Design review of a minibinder against a lysozyme inhibitor LprI N-terminal domain-containing protein

The target is a lysozyme inhibitor LprI N-terminal domain-containing protein with this sequence: MTIPKLALATVIGSLFALPTMAAGIDCAKAASTSDHLICADQTLRTRDVIMSNLYAAAVKEDADKIKQRQQRWVKSLQSCTDAACVRQAYDDQIGFLMTTKGGRRVSINLTAENANGNEGDLSIFGPIDGLAAVSLASSFVGPGGVDAGDVNADNVSGVIPLKEGHGKLSADNCSIGFDRLNAQTWRVSQSGACQFANGVTMQGIYRRQ

The starting design is a minibinder of 70 residues: MKLSPTEAFELLSDVMEDVPEGGELENNEDILFIVKGMFGMSDEAYEKLKKKKVVVKKIRAPRPQVQVSN

Folding the sequences together gives this model.
Amino acid sequence: MTIPKLALATVIGSLFALPTMAAGIDCAKAASTSDHLICADQTLRTRDVIMSNLYAAAVKEDADKIKQRQQRWVKSLQSCTDAACVRQAYDDQIGFLMTTKGGRRVSINLTAENANGNEGDLSIFGPIDGLAAVSLASSFVGPGGVDAGDVNADNVSGVIPLKEGHGKLSADNCSIGFDRLNAQTWRVSQSGACQFANGVTMQGIYRRQ
Amino acid sequence: MKLSPTEAFELLSDVMEDVPEGGELENNEDILFIVKGMFGMSDEAYEKLKKKKVVVKKIRAPRPQVQVSN
């Protein structure tokens, strides 16, 4: 008489599979405080459209990671009690989604020329209703060189007004200007105390590849 | 295998999600491997840095808060 072994089922996977697919707000069904804040503010509604487009592209390329990040983001968004919190939550998630394979696929992507020892990437999505998402990532190799570990990198992103190929991203003492020179080329300018990693600048001429 | 700056920051965001903005990262294999790919670091240099407890700074600027002007 053989007693069947009780399977010690360790069911951990279901703790990571919350059924949340926040890919756009339905303002006819706004319920939470954050829903009401978004639906009352056109710039937040536009951010939701930008986020939703980037999410749809990103999730096609990496469903598990992107769904988990989106679910955590929805929870942080729902904890907001004012418009500034909601705006920042959107801009943070949009910045992340722009770095993803799917987000890059639906964005305009440019690389820096003559970045004075820097290598730089610029991504632009939009404009949609006058707002565009921008993402910059740049690197600098110091005098000690790569093999000594003298390496520096930084990134910055935001949602900015972009009118006729002109826009500005401002934070504290840092200003980053964006100017489309032609269909293939953008100028990025940088002024103020941007506090990027040592030797890193976003300034340069960025060209579509 | 060299990573573009954007590709590197996608991977870094996975490792750095819980690290406060402006914080320093302690060197670990995941961070150092991404840095190796980003800058094309030699295998010899990578192995030397991997044996040292090198503090790798979080590579992030303050995120701008954009005000929409009329």

All structures and binding changes described here are computational predictions, not laboratory measurements.

The first candidate changes the binder with Glu10→Ser, Phe39→Val and Gln65→Val, and is predicted to weaken binding. In the binder's first helix, Ser10 gives up the glutamate's salt bridges to target Lys65 and Arg104. In the second helix, Val39 still meets target Val141, Val146 and Val151 but no longer reaches Ser139. Binder Gln65 has little contact to lose. The pose shifts, and either the lost charge or the lost ring could be responsible. The starting design stays.

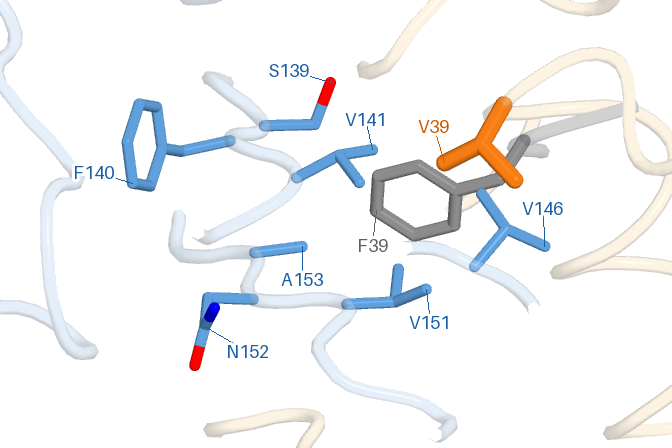
Phe39→Val beside target Ser139, Val141, Val146 and Val151, with the old side chain gray, the new one orange and target residues blue. Dashes in these pictures mark polar contacts in a single prediction; the discussion ignores those that don't recur across predictions.

With Phe39→Ile alone, predicted affinity is much lower, and the mutation is dropped. The binder cannot be placed reliably, so there are no new contacts to compare. Isoleucine is still hydrophobic, which suggests a problem of shape: a side chain branched near the backbone may suit this helix and the target's valine patch poorly.

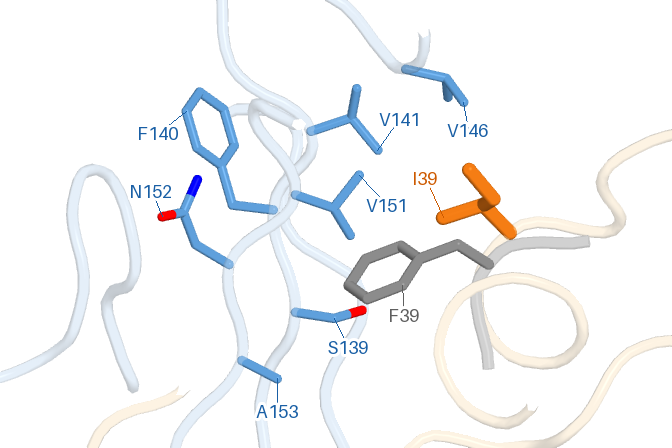
Phe39→Ile with target Ser139, Val141, Val146 and Val151.

Ala61→Gly, in a binder loop, is predicted to boost binding greatly. Alanine has no lasting contact, and glycine only grazes target Gln88 and Asp92. The pose shifts, however: binder Asp14 now packs against target Lys65, while target Arg72 gains packing from binder Glu17 and a salt bridge from binder Asp18. Glycine's backbone freedom may let the binder settle more closely against this basic surface. This becomes the best design so far.

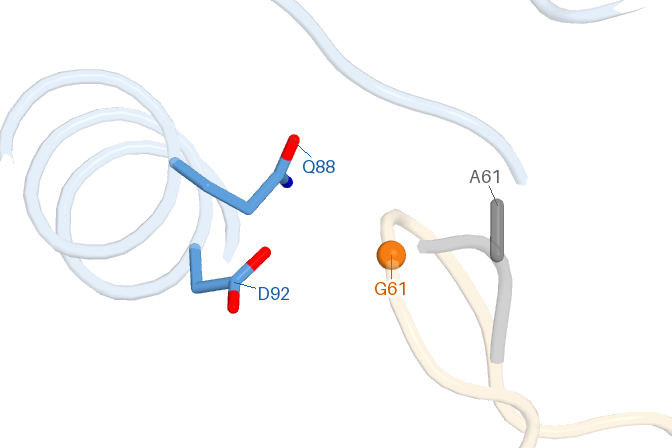
Ala61→Gly near target Gln88 and Asp92, with the old binder laid onto the new pose.

Pro5→Leu, in the binder's first helix, leaves predicted affinity about the same. Proline rests against target Glu119, Asp121 and Ala137. Leucine extends to target Gly120, Ser138 and Ser139, and its backbone hydrogen bonds to Asp121, but binder Thr6 stops packing against that aspartate. The gains and losses may cancel, and the candidate is not kept.

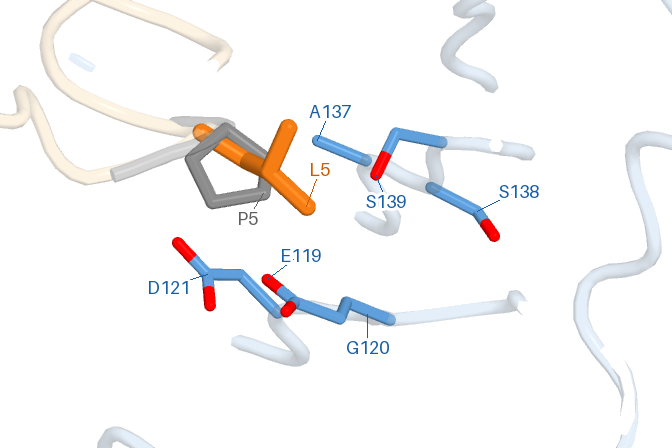
Pro5→Leu with target Glu119 to Asp121 and Ala137 to Ser139.

For Pro5→Arg, the predicted effect is neutral. Arginine covers the same target strands as leucine and forms salt bridges with Glu119 and Asp121, again at the cost of binder Thr6's packing against Asp121. The charge pairing may only repay the cost of desolvating and ordering a long side chain. Proline stays.

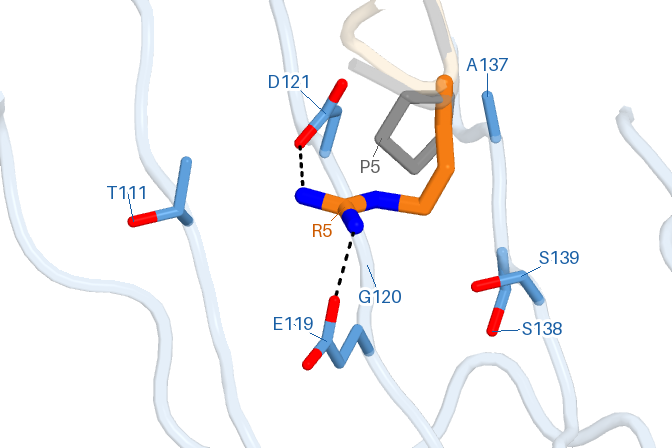
Pro5→Arg with target Glu119, Asp121 and Ala137 to Ser139.

Combining Pro5→Tyr, Phe9→Leu and Met38→Tyr is predicted to diminish binding sharply. In a shifted pose, binder Tyr5 lies against target Arg104 and Asp121, and Leu9 meets only target Thr99, abandoning the phenylalanine's seat on Ala137 and Ala153 to Asn155. Binder Tyr38 leaves target Ala153, and binder Lys2 loses its salt bridge to target Glu119. The binder appears to lose its hold on the target's strands, though no single mutation can be blamed. None is kept.

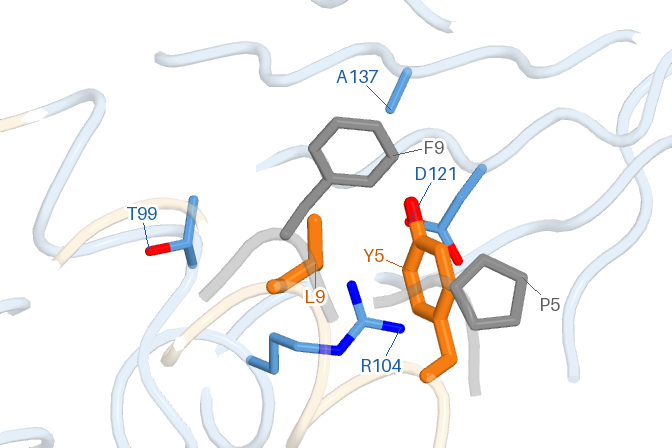
Pro5→Tyr and Phe9→Leu with target Thr99, Arg104, Asp121 and Ala137, the old binder laid onto the new pose.

With Pro5→Leu, Gly23→Asp and Arg60→Lys together, predicted affinity increases. Leu5 again spreads over the target's strands and makes its backbone hydrogen bond to target Asp121. Binder positions 23 and 60 have no stable target contact before or after, although binder Gln67 gains packing against target Ala197. Since leucine alone is neutral, the other mutations probably contribute, but the contacts do not show how. All three join Gly61 in the best design so far.

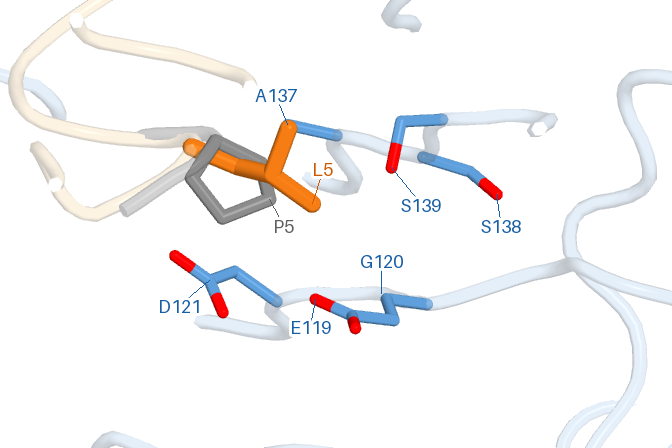
Pro5→Leu beside target Glu119, Gly120, Asp121 and Ala137 to Ser139.

The next candidate carries Glu17→Val, Asp18→Gln and Gln67→Tyr, and the predicted effect is strongly negative. No trustworthy pose emerges. The mutations remove the charges that pair binder Glu17 with target Arg69 and Arg72, and binder Asp18 with Arg72, while enlarging the residue beside target Ala197. Losing those salt bridges is a plausible cause, but the tyrosine cannot be excluded. The candidate is set aside.

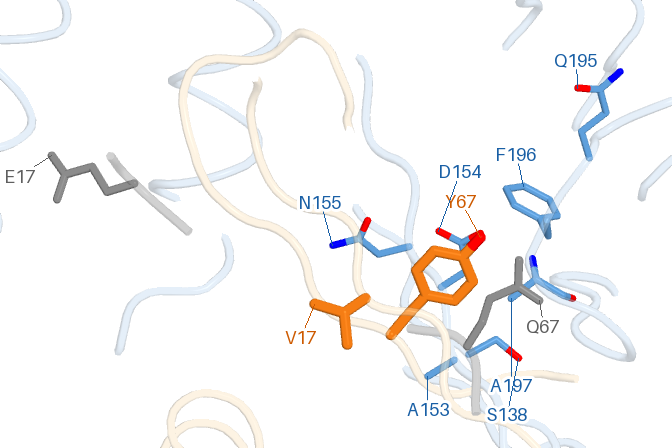
Gln67→Tyr and Glu17→Val laid onto the earlier design's pose, with target Ala153 to Asn155 and Gln195 to Ala197.

Leu5→Ala, Glu10→Asp and Val66→Ala are together predicted to weaken binding greatly. Binder Ala5 loses most of the leucine's packing, and Asp10 keeps the salt bridges to target Lys65 and Arg104 but falls short of Thr100. In the binder's third strand, position 66 trades its packing and backbone pairing with target Ala153 for a backbone hydrogen bond to Asn155. Neighboring contacts rearrange too, suggesting a disturbed strand as well as thinner packing. None of these shorter side chains is retained.

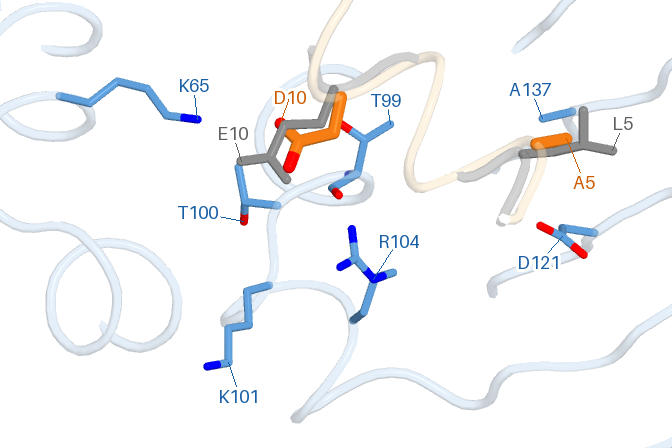
Glu10→Asp and Leu5→Ala with target Lys65, Thr99, Arg104, Asp121 and Ala137.

Gln67→Asn makes little difference to predicted affinity. Glutamine packs against target Ala197, whereas the shorter amide only brushes Asn152, Ala197 and Asn198. That packing therefore seems to matter little on its own. Gln67 stays.

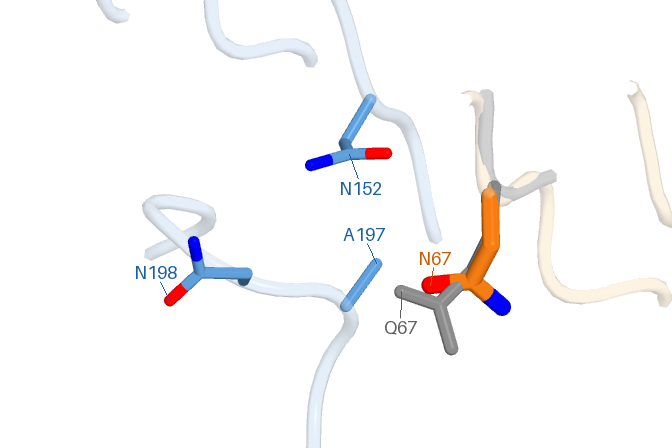
Gln67→Asn near target Asn152, Ala197 and Asn198.

After Lys48→Tyr, in the binder's third helix, predicted binding is essentially unchanged. Lysine only skims target Asp147; tyrosine settles against target Ala148, while binder Ala45 loses its packing on Asp147. This looks like an even exchange, and it is not adopted.

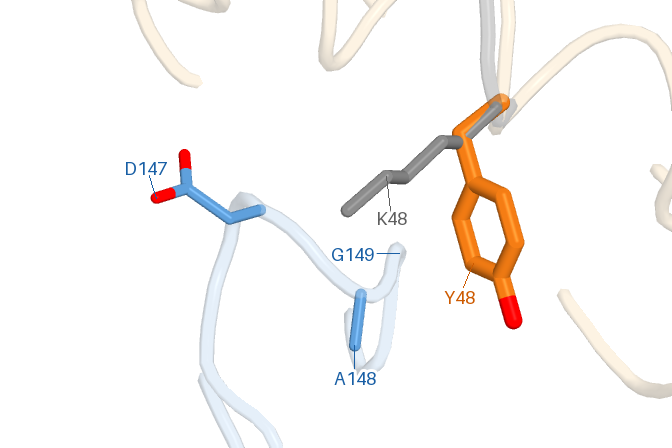
Lys48→Tyr beside target Asp147, Ala148 and Gly149.

With Leu5→Tyr, Glu17→Trp and Arg63→Asn, predicted affinity decreases steeply. Binder Tyr5 keeps much of the leucine's packing and adds hydrogen bonds to target Glu119 and Ser139. Binder Trp17 still lies against target Arg69 and Arg72 but cannot form salt bridges with them. In the binder's third strand, Asn63 loses the arginine's salt bridge to target Asp154 and its hydrogen bond to the Asn155 backbone. The lost charge pairs may outweigh the new hydrogen bonds, though the effects cannot be separated. The candidate is dropped.

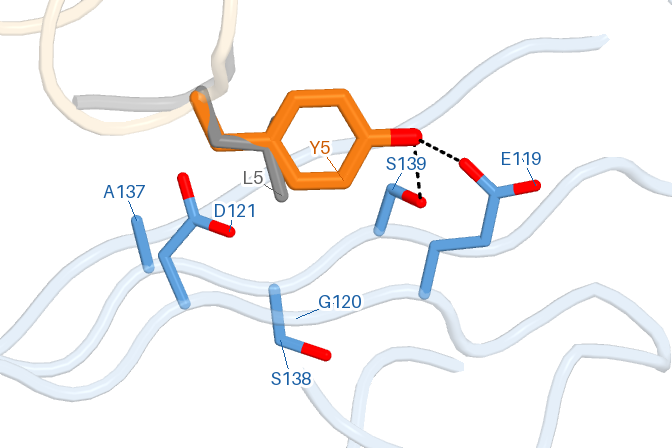
Leu5→Tyr with target Glu119 to Asp121 and Ala137 to Ser139.

Asp14→Ile, Phe39→Asn and Lys48→Arg together leave predicted affinity level. Binder Ile14 loses the salt bridges to target Lys65 and Arg69 but packs against Lys65 and Phe96. Binder Asn39 retains target Val146 and Val151 while losing Ser139 and Val141, and binder Arg48 hydrogen bonds to the backbone of target Asp147. A ring at position 39 is thus dispensable in this combination, perhaps because the other mutations compensate or because asparagine lacks the branching of valine and isoleucine next to the backbone. The best design so far stands.

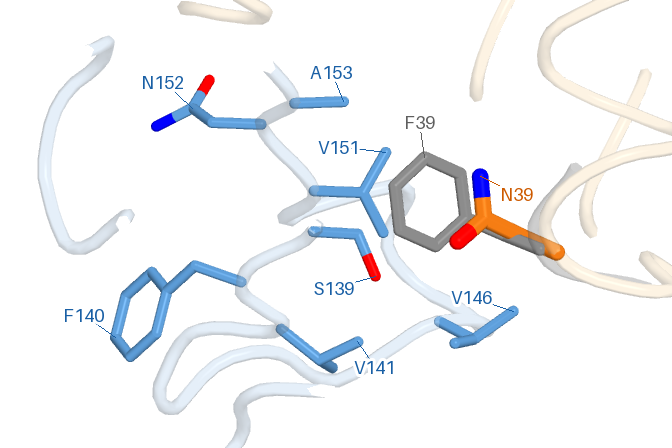
Phe39→Asn beside target Ser139, Val141, Val146 and Val151.

Met41→Ser, in a binder loop, has no appreciable predicted effect. Methionine rests on target Val146, which serine hardly reaches. That contact appears to add little, perhaps because binder Phe39 also covers this valine. Met41 stays.

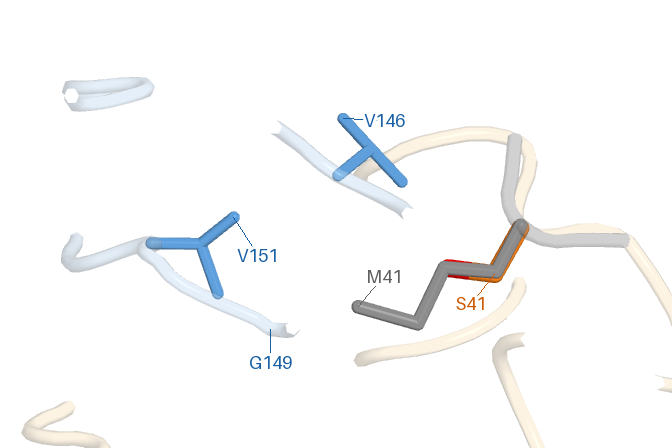
Met41→Ser near target Val146, Gly149 and Val151.

Pro64→Tyr, in the binder's third strand, is predicted to strengthen binding. Proline has only faint contact with target Asp154 and Asn155, whereas the tyrosine's backbone hydrogen bonds to Asn155. Binder Pro62 gains packing against target Gly95 and its own backbone hydrogen bond to Asn155, and binder Arg63 reaches the backbone of target Gln195, although binder Ser13 loses a hydrogen bond to target Arg69. The benefit may owe less to the aromatic ring than to removing proline, which constrains a strand and lacks a backbone amide hydrogen. This becomes the best design so far.

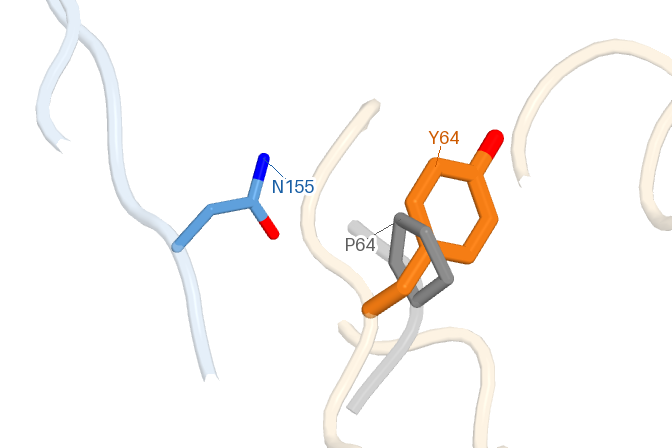
Pro64→Tyr beside target Asn155.

With Asp14→Tyr, predicted affinity holds steady. The aspartate's salt bridges to target Lys65 and Arg69 disappear, while the ring packs against Lys65 and Phe96. Along the same binder helix, Glu10 loses its salt bridge to target Lys65 and Glu7 gains one to target Arg104. As with isoleucine here, hydrophobic packing may make up for the lost charge. Asp14 is retained.

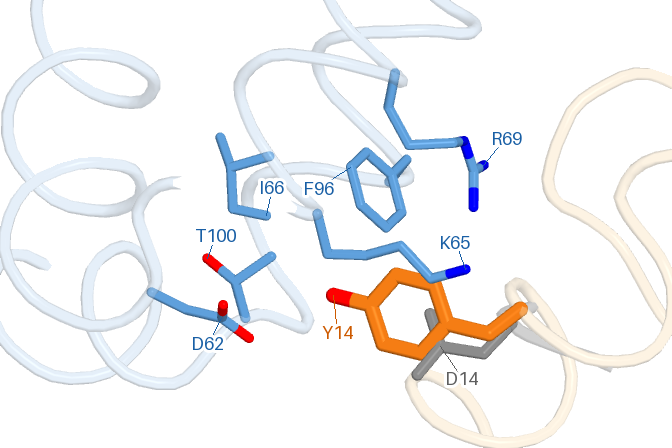
Asp14→Tyr with target Lys65, Arg69 and Phe96.

For Phe9→Arg, Arg63→Lys and Gln65→Tyr, the predicted effect is negative. Binder Arg9 meets target Thr99 and Asn155 but gives up Ala137, Ala153 and Asp154. Binder Lys63 keeps the salt bridge to target Asp154, yet loses the arginine's packing and its hydrogen bond to the Gln195 backbone. Binder Tyr65 still lies against target Asp154, without the glutamine's hydrogen bonds to Asp154 and Gln195. Any of these losses could contribute, and none of the mutations is kept.

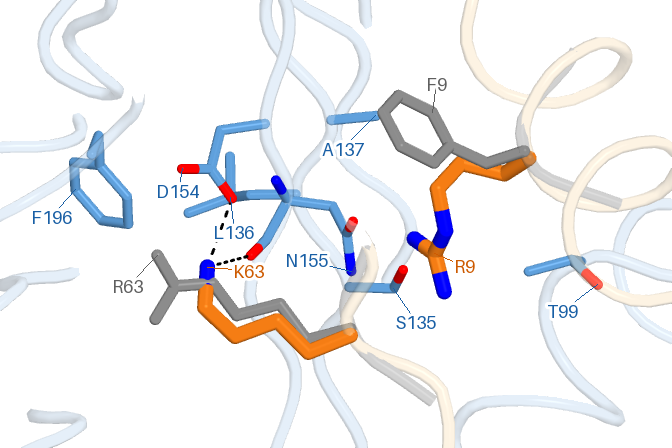
Phe9→Arg and Arg63→Lys with target Thr99, Ala137, Asp154, Asn155 and Phe196.

The best design overall carries Pro5→Leu, Gly23→Asp, Arg60→Lys, Ala61→Gly and Pro64→Tyr. Its interface is modelled with confidence, and its predicted affinity is much higher than the starting design's. Its sequence is: MKLSLTEAFELLSDVMEDVPEGDELENNEDILFIVKGMFGMSDEAYEKLKKKKVVVKKIKGPRYQVQVSN

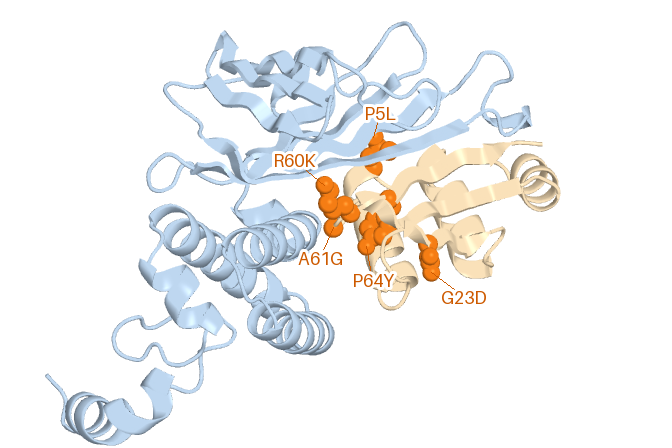
The whole final complex, with the target pale blue, the binder pale orange and the side chains that differ from the start as orange spheres.

Against this target, the predictions favor a binder whose acidic side chains at positions 10, 17 and 18 face target Lys65, Arg69, Arg72 and Arg104, while position 14 accepts either an acid or a hydrophobic residue that reaches target Phe96. Hydrophobic binder residues cover the target's strands: Leu5 and Phe9 around target Ala137, and Phe39 on target Val141, Val146 and Val151. The binder's third strand runs along target Asn152 to Asn155, with binder Arg63 supplying charge, Gln65 hydrogen bonds and Val66 backbone pairing. The clearest single gains come from glycine at position 61, leading into that strand, and tyrosine in place of proline at 64. Binder positions 41, 48 and 67 tolerate the single changes tried.

The predictions argue against side chains branched near the backbone at position 39, especially isoleucine. They also disfavor replacing Phe9, shortening Glu10 or Val66, placing alanine or tyrosine at position 5, and removing the charges at 17, 18 and 63, although each of these cautions rests on candidates with several mutations at once.